# A minibinder for a Thermotogota RNA polymerase sigma factor

The surface covered by this binder is a mostly helical patch of an RNA polymerase sigma factor from Thermotogota, where leucine, isoleucine and valine side chains lie among acidic and basic ones. The binder is a 63-residue miniprotein that meets it with three helices. All structures and outcomes here are computed rather than measured, so read every change in binding as a prediction.

Target sequence: MNEKKLVEALKRKEDWAYEVLYREFAPKIGSIAKSFLNTDDVDDVVQDVFLRIFKGIKKFRGDSKLSTWIYRIAVNVCKDYLQKYKKRNEFLTDFQEKDNEEEIYIQPEAKENVLDEVLRSITAERVQKALEKLSPEDRLLIKLRDIDGLSYEEIASVLQKPVGTVKSRLHYARKRLGNLLKEGETVER

Starting binder sequence: SDEFDEKAYEELHKIFVAGKASGDKAKAKEILKKKAFELLKEAKTRDQKELVILLFTKFYFLI

Modelled complex:
Amino acid sequence: MNEKKLVEALKRKEDWAYEVLYREFAPKIGSIAKSFLNTDDVDDVVQDVFLRIFKGIKKFRGDSKLSTWIYRIAVNVCKDYLQKYKKRNEFLTDFQEKDNEEEIYIQPEAKENVLDEVLRSITAERVQKALEKLSPEDRLLIKLRDIDGLSYEEIASVLQKPVGTVKSRLHYARKRLGNLLKEGETVER
Amino acid sequence: SDEFDEKAYEELHKIFVAGKASGDKAKAKEILKKKAFELLKEAKTRDQKELVILLFTKFYFLI
């Protein structure tokens, strides 16, 4: 089924098209929401995203891939939820929004034994906890690029930001993740 | 440069995706480690080496 025929059927509100879309995108939307909102409880988010797709598909003009348009909706719904969580929880994680020039120099050179050192000192749990300590925005960037494989242009369209901004922010998000992985390794308190 | 960073990302991410789908996680992790080592030899700047190490670390433990 090509995308053009699927979009036409979605615009005609054909049930089979929404079933196909849900099967394809509900897990992807849930995964984005789990990462961005840092929670496993995302059923309402997924539901809200599909409600917006249903209401907005008539306005989809094909200027982007359908997936990009859907991810833009997913991110916007998640932003709404993030504001609600912030308001209700009264807990705020501190954001490191500044680019930090001194943190560029952390390792003098990578050698073949550095990968074995990583394997001895880091666990999957440490990686997951480091991801959780990132800001929501940093987690989203790393999720979209490094896990889901979106191009910089696709991410720029999803986030409605210039490509250069996406590249720069991803660079520093990755450095912040790297620092968290190192700090968690050596710090006892 | 951007060119090395994109090559490193593409090569490691491909192995990561295949490893997630694989029934043999240990083999996928070995393939990832081998590729990451090759990329470290090609890397010319500290930033490039740091990127390879970070991508390797993330992908290895998320396979």
């Amino acid at each position: 089924m090509n995308e053009k025929k699927l979009v036409e059927a979605l615009k005609r509100k054909e049930d089979w098209a929404y079933e196909v879309l849900y099967r394809e995108f509900a897990p992807k939307i849930g995964s984005i929401a789990k990462s961005f909102l840092n929670t496993d409880d995302v059923d309402d988010v997924v539901q809200d995203v599909f409600l917006r797709i249903f209401k907005g598909i008539k306005k989809f003009r094909g200027d982007s891939k359908l997936s990009t348009w859907i991810y833009r909706i997913a991110v916007n719904v998640c932003k709404d939820y993030l504001q609600k969580y912030k308001k209700r929880n009264e807990f705020l994680t501190d954001f490191q929004e500044k680019d930090n020039e001194e943190e560029i120099y952390i390792q003098p050179e990578a050698k073949e034994n550095v990968l074995d050192e990583v394997l001895r000192s880091i666990t999957a749990e440490r990686v997951q906890k480091a991801l959780e300590k990132l800001s929501p925005e940093d987690r989203l960037l790393i999720k979209l690029r490094d896990i889901d494989g979106l191009s910089y242009e696709e991410i720029a369209s999803v986030l409605q930001k210039p490509v250069g901004t996406v590249k720069s922010r991803l660079h520093y998000a990755r450095k912040r993740l790297g620092n968290l992985l190192k700090e968690g390794e050596t710090v006892e308190r | 440069s951007d060119e090395f960073d994109e090559k490193a990302y593409e090569e490691l991410h491909k192995i990561f995706v295949a490893g997630k789908a694989s029934g043999d996680k240990a083999k996928a992790k070995e393939i990832l480690k081998k590729k990451a080592f090759e990329l470290l030899k090609e890397a010319k700047t500290r930033d490039q080496k740091e990127l390879v190490i970070l991508l390797f670390t993330k992908f290895y433990f998320l396979i």

Each variant is made from, and compared with, the baseline, meaning the best design so far. Mutations are always in the binder, and every residue numbered above 100 belongs to the target.

## Polar contacts on helices 1 and 2

Q: Might the K33→R variant be expected to bind the target more poorly?

A: Yes, far poorer binding is expected. In the baseline, K33 on binder helix 2 forms a salt bridge with the target's D116. Arginine keeps the positive charge but spreads it over a broad, flat group, and this variant cannot be placed reliably on the target. The contacts do not explain so large a drop from so conservative a change. K33 stays.

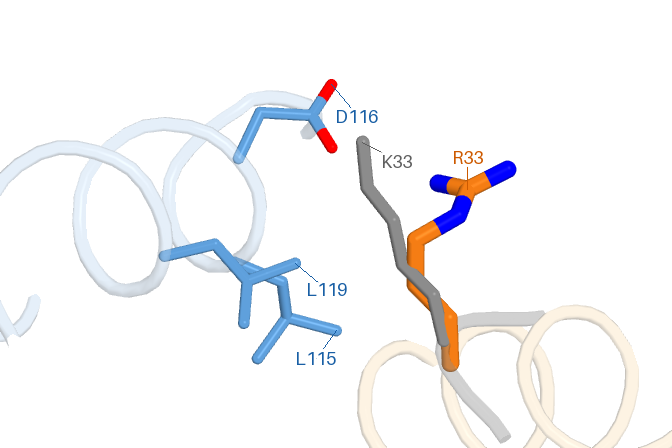
K33→R beside target L115, D116 and L119, with the old side chain in gray, the new one in orange and target residues in blue. Only one of the repeated predictions is pictured each time, with dashes for its possible hydrogen bonds; the text counts only contacts that most of the models share.

Q: Does H13→N improve predicted binding?

A: No, predicted binding is far worse. H13 on helix 1 makes a hydrogen bond to the backbone of target I147. Asparagine can also form hydrogen bonds, but it is smaller and has no ring, so it may fill this space poorly. That is only an inference, since the variant's binding geometry is uncertain. The baseline keeps H13.

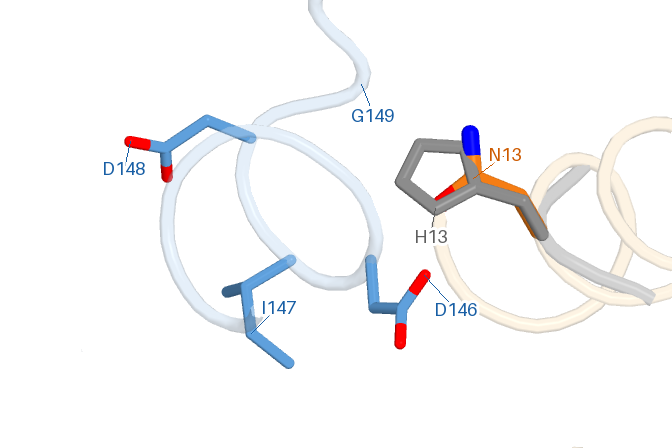
H13→N, laid onto the baseline's pose, with target D146, I147, D148 and G149.

Q: Would the variant with D2→R and Y9→I be preferred over the baseline for engaging the target?

A: No, the baseline is predicted to bind better and is retained. On helix 1, D2 forms a salt bridge with target K167, while Y9 rests against target R145 and D146 and hydrogen-bonds to the R145 backbone. The variant yields no dependable complex. Arginine would put a positive charge near a lysine, and isoleucine lacks tyrosine's reach and hydroxyl, so either mutation or both could be responsible.

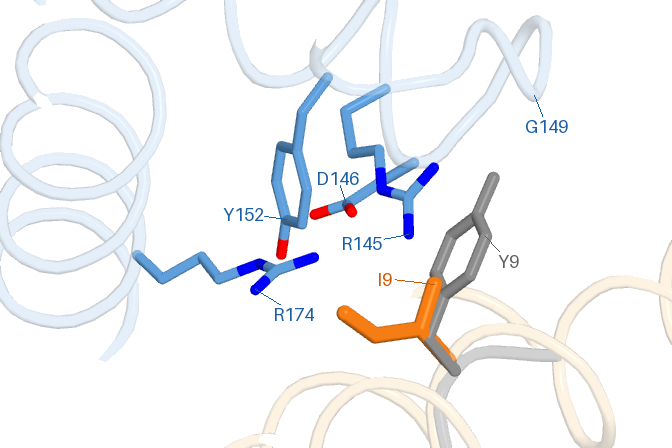
Y9→I, superimposed on the baseline's pose, with target R145, D146, G149, Y152 and R174.

## Around target L115 and L119

Q: Might F56→Y be expected to weaken binding?

A: Yes, it is expected to weaken binding greatly. F56 on helix 3 lies against target L115 and L119, a nonpolar ring on nonpolar side chains. Where the tyrosine variant sits is unclear. Its added hydroxyl may have to shed water beside leucine side chains that offer no hydrogen bond in return. F56 is kept.

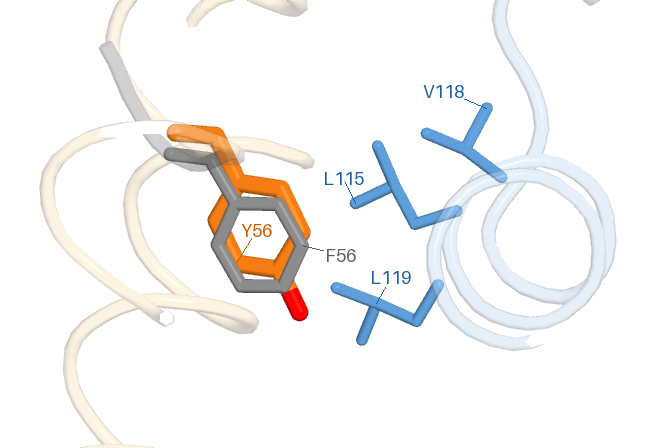
F56→Y with target L115, V118 and L119.

Q: Does F37→E make the binder a better predicted partner for the target?

A: Yes, predicted binding rises sharply. F37 on helix 2 presses against the target's acidic E112, whereas the new E37 only grazes target L115. No new salt bridge accounts for the gain, so the contacts leave it largely unexplained. Perhaps this position lies at the rim of the interface, where a well-hydrated side chain suits better than a bulky ring. F37→E enters the baseline.

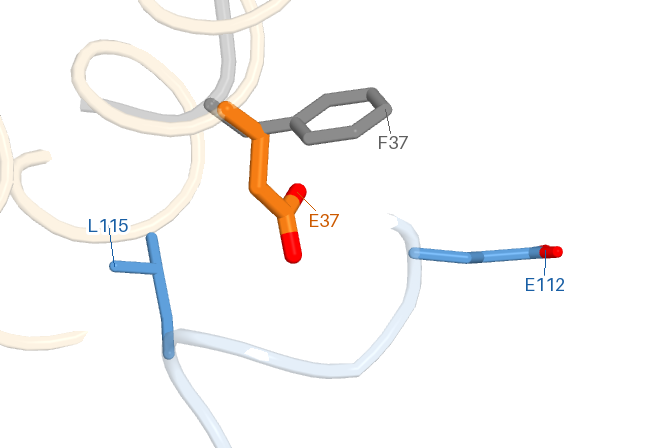
F37→E with target E112 and L115.

Q: Would the Y60→R variant be preferred over this baseline?

A: No, the baseline is computed to bind far better. Y60 on helix 3 leans on target L119, and arginine touches the same residue, so a lost partner is not the explanation. The quality of the contact may be: an aromatic ring offers leucine a broad, rigid face, while arginine is flexible and brings a charge to a nonpolar patch. Y60 stays.

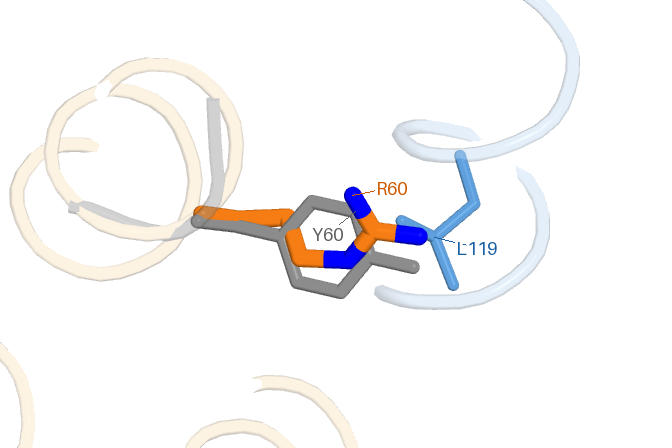
Y60→R beside target L119.

## Along helix 3

Q: Might the R46→K variant be expected to bind more poorly?

A: No; predicted binding is similar. In the current baseline, R46 on helix 3 only brushes target I106, and lysine does likewise. Exchanging one long, positive side chain for another probably matters little at so marginal a contact. The baseline keeps R46.

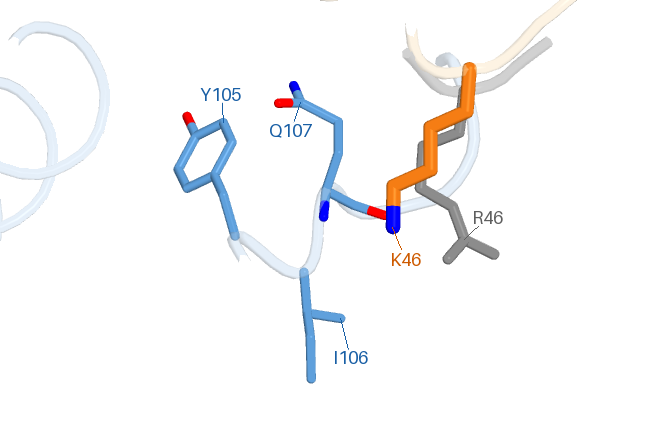
R46→K with target Y105, I106 and Q107.

Q: Do L54→T and F59→Y together improve modelled binding?

A: Yes, modelled binding improves greatly. On helix 3, L54 contacts target R174 and L177, while the smaller T54 sits against L177 and G178. F59 rests on target D146, and Y59 keeps that contact while adding a hydrogen bond to the D146 backbone.

Elsewhere, binder E50 gains a salt bridge with target K182 and binder T57 gains contact with target L181, while a hydrogen bond from binder H13 to the D146 backbone is lost. A smaller side chain may let helix 3 settle closer, and the hydroxyl at 59 has a polar partner that the one tried at 56 may lack. Neither mutation is tested alone, so the credit belongs to the pair, and both are carried forward.

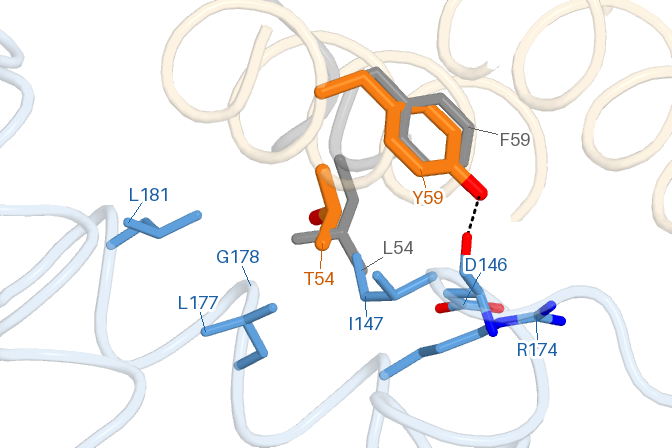
L54→T and F59→Y with target D146, I147, R174, L177, G178 and L181.

## Around target R145, I147 and K175

Q: Would the E6→W variant be preferred over the baseline for engaging the target?

A: No, the baseline is predicted to bind far better. E6 on helix 1 forms a salt bridge with target R145, and it both touches and hydrogen-bonds to target Y152. The tryptophan variant has no well-defined placement. Its large, neutral ring cannot accept hydrogen bonds as a carboxylate does, and it may also crowd the site. E6 remains.

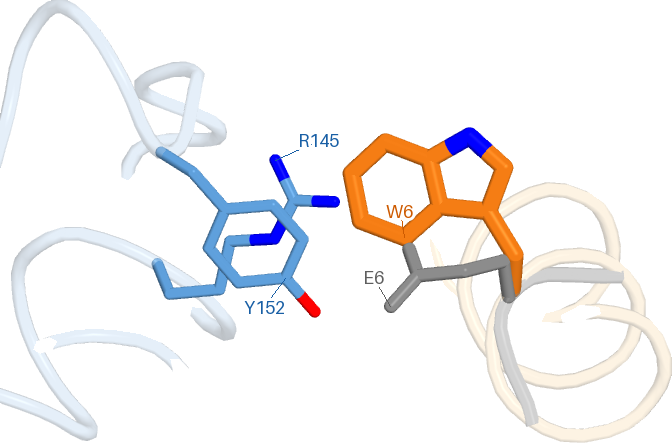
E6→W, laid onto the baseline's pose, with target R145 and Y152.

Q: Might the variant with A36→E and D47→E be expected to bind more poorly?

A: Yes, much poorer binding is expected. A36 on helix 2 lightly touches target L115, and D47 on helix 3 forms a salt bridge with target K175. The variant's structure is too uncertain to supply new contacts. Glutamate at 36 could push bulk and charge toward the leucine, while the extra methylene at 47 could misalign the salt bridge. These effects cannot be separated, and neither mutation is kept.

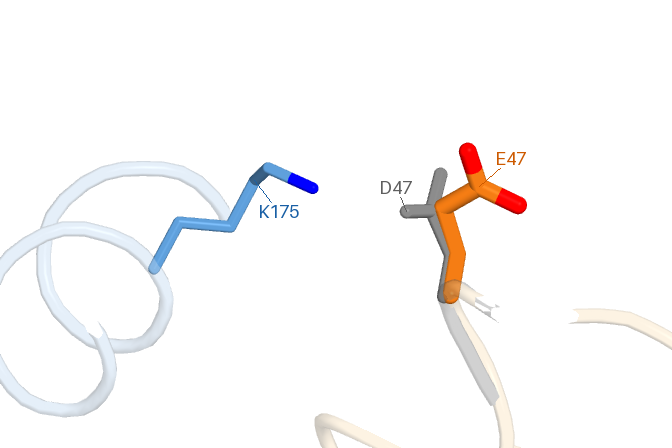
D47→E, superimposed on the baseline's pose, beside target K175.

Q: Does F16→L raise predicted binding?

A: No, predicted binding falls steeply. F16 on helix 1 lies against target I147, and with leucine there the binder finds no convincing position. Leucine is hydrophobic too, which suggests that the size or flat shape of the ring matters, either for covering I147 or for supporting the binder's own fold. F16 stays.

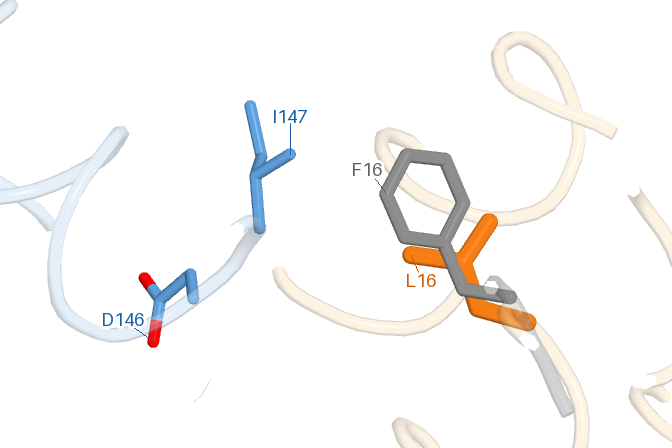
F16→L with target D146 and I147.

Q: Would the K58→L variant be preferred over the baseline?

A: Yes, it is predicted to bind better. K58 on helix 3 runs alongside target I142, D146 and I147 and forms a salt bridge with D146. Leucine gives up these contacts and meets target L131 instead. Nearby, binder L55 gains contact with D146, and binder L62 with I147.

The surroundings are largely hydrophobic, so burying lysine's charge may cost more than its salt bridge repays. K58→L joins the baseline.

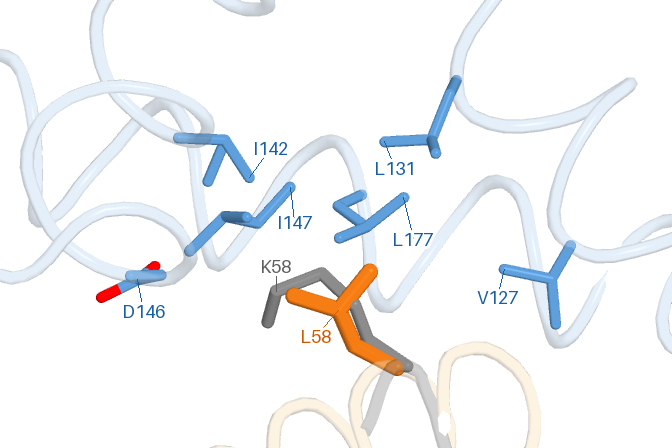
K58→L with target V127, L131, I142, D146, I147 and L177.

## Partners of target D116, Y152 and the I147 backbone

Q: On this baseline, might K33→R be expected to give poorer binding?

A: No; binding is expected to be similar. Here binder K33 lies against target L115 and L119 as well as pairing with D116. Arginine keeps the salt bridge but loses the leucine contacts, and the baseline retains lysine.

The same mutation is predicted to be far worse in the starting design. The mutations adopted since may hold the binder in place well enough to tolerate it, so a result in one background need not transfer to another.

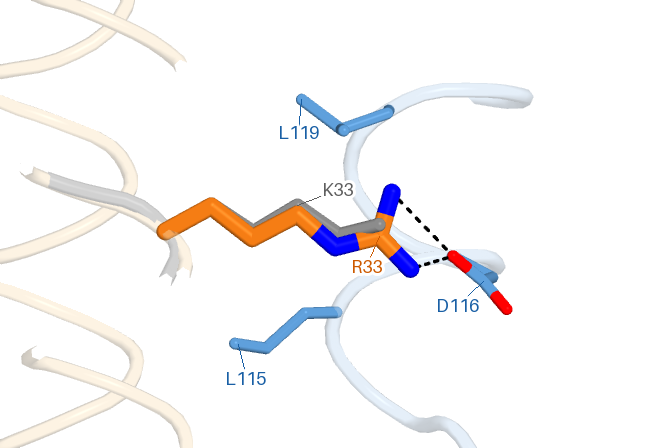
K33→R with target L115, D116 and L119.

Q: Does E6→D improve computed binding?

A: No, computed binding stays about the same. The shorter aspartate keeps the hydrogen bond and packing with target Y152 but loses the salt bridge to target R145. Taken with the tryptophan result, this suggests that a modestly sized partner for Y152 matters more than the salt bridge itself. E6 is retained.

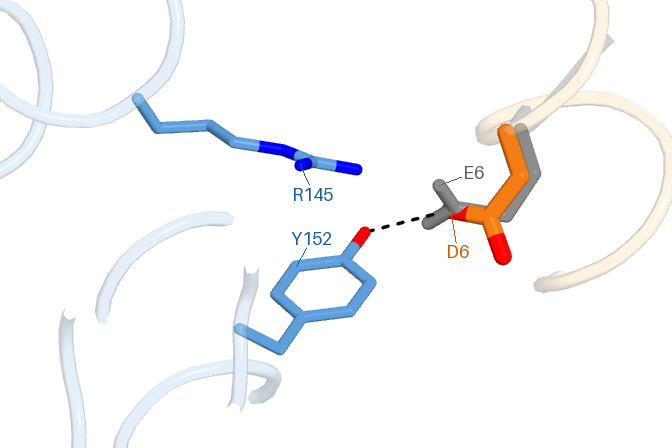
E6→D with target R145 and Y152.

Q: Would the H13→F variant be preferred over the baseline for engaging the target?

A: No; neither is predicted to bind better. Phenylalanine gives up histidine's hydrogen bond to the backbone of target I147 and instead rests against target D146, D148 and G149. Ring packing may compensate for the lost bond, something the smaller asparagine would struggle to do, although that mutation is tested on a different baseline. H13 stays.

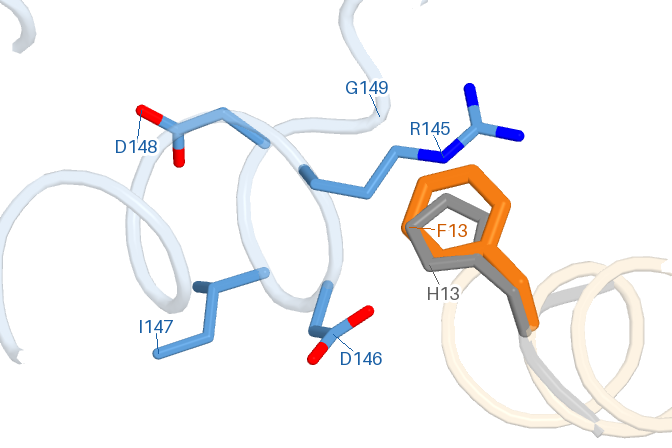
H13→F with target R145, D146, I147, D148 and G149.

## The whole interface

The best design in the series carries F37→E, L54→T, K58→L and F59→Y. It is predicted to bind far better than the starting design, and its interface is modelled with confidence.

Its sequence: SDEFDEKAYEELHKIFVAGKASGDKAKAKEILKKKAEELLKEAKTRDQKELVITLFTLYYFLI

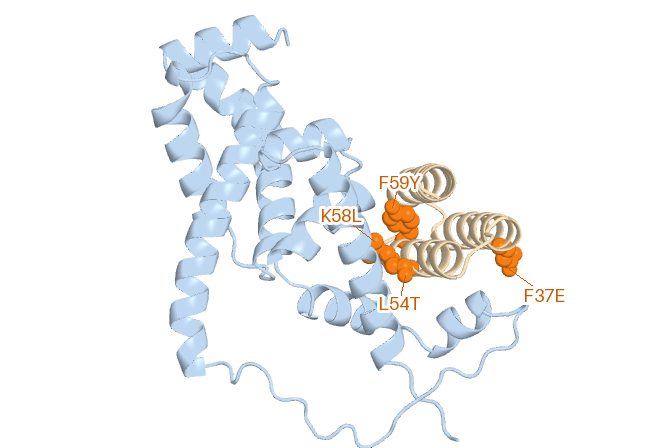
The whole complex, with the target in pale blue, the binder in pale orange and the mutated side chains E37, T54, L58 and Y59 as orange spheres.

The predictions favor a binder whose helix 3 covers the target's nonpolar surface. Aromatic F56 and Y60 suit the patch formed by target L115 and L119, and leucine is preferred to lysine at binder position 58, facing target L131. Threonine at 54 and tyrosine at 59 are favored as a pair, with the tyrosine bonding to the backbone of target D146. Binder T57 and F61 extend the packing, and D47 and E50 pair with target K175 and K182, though none of these is tested alone.

On helix 1, the predictions favor phenylalanine at 16 against target I147, a ring such as histidine or phenylalanine at 13, and glutamate or aspartate at 6 beside target Y152. Binder Y9 adds a hydrogen bond to the target backbone, but its separate worth is unknown. On helix 2, glutamate is strongly preferred to phenylalanine at 37, and lysine at 33 is the safer partner for target D116. Position 46 on helix 3 accepts either arginine or lysine.

The changes to avoid, according to the predictions, are a hydroxyl on the ring at 56, arginine at 60, tryptophan at 6, and the smaller asparagine at 13 or leucine at 16. The combinations D2→R with Y9→I and A36→E with D47→E are also disfavored.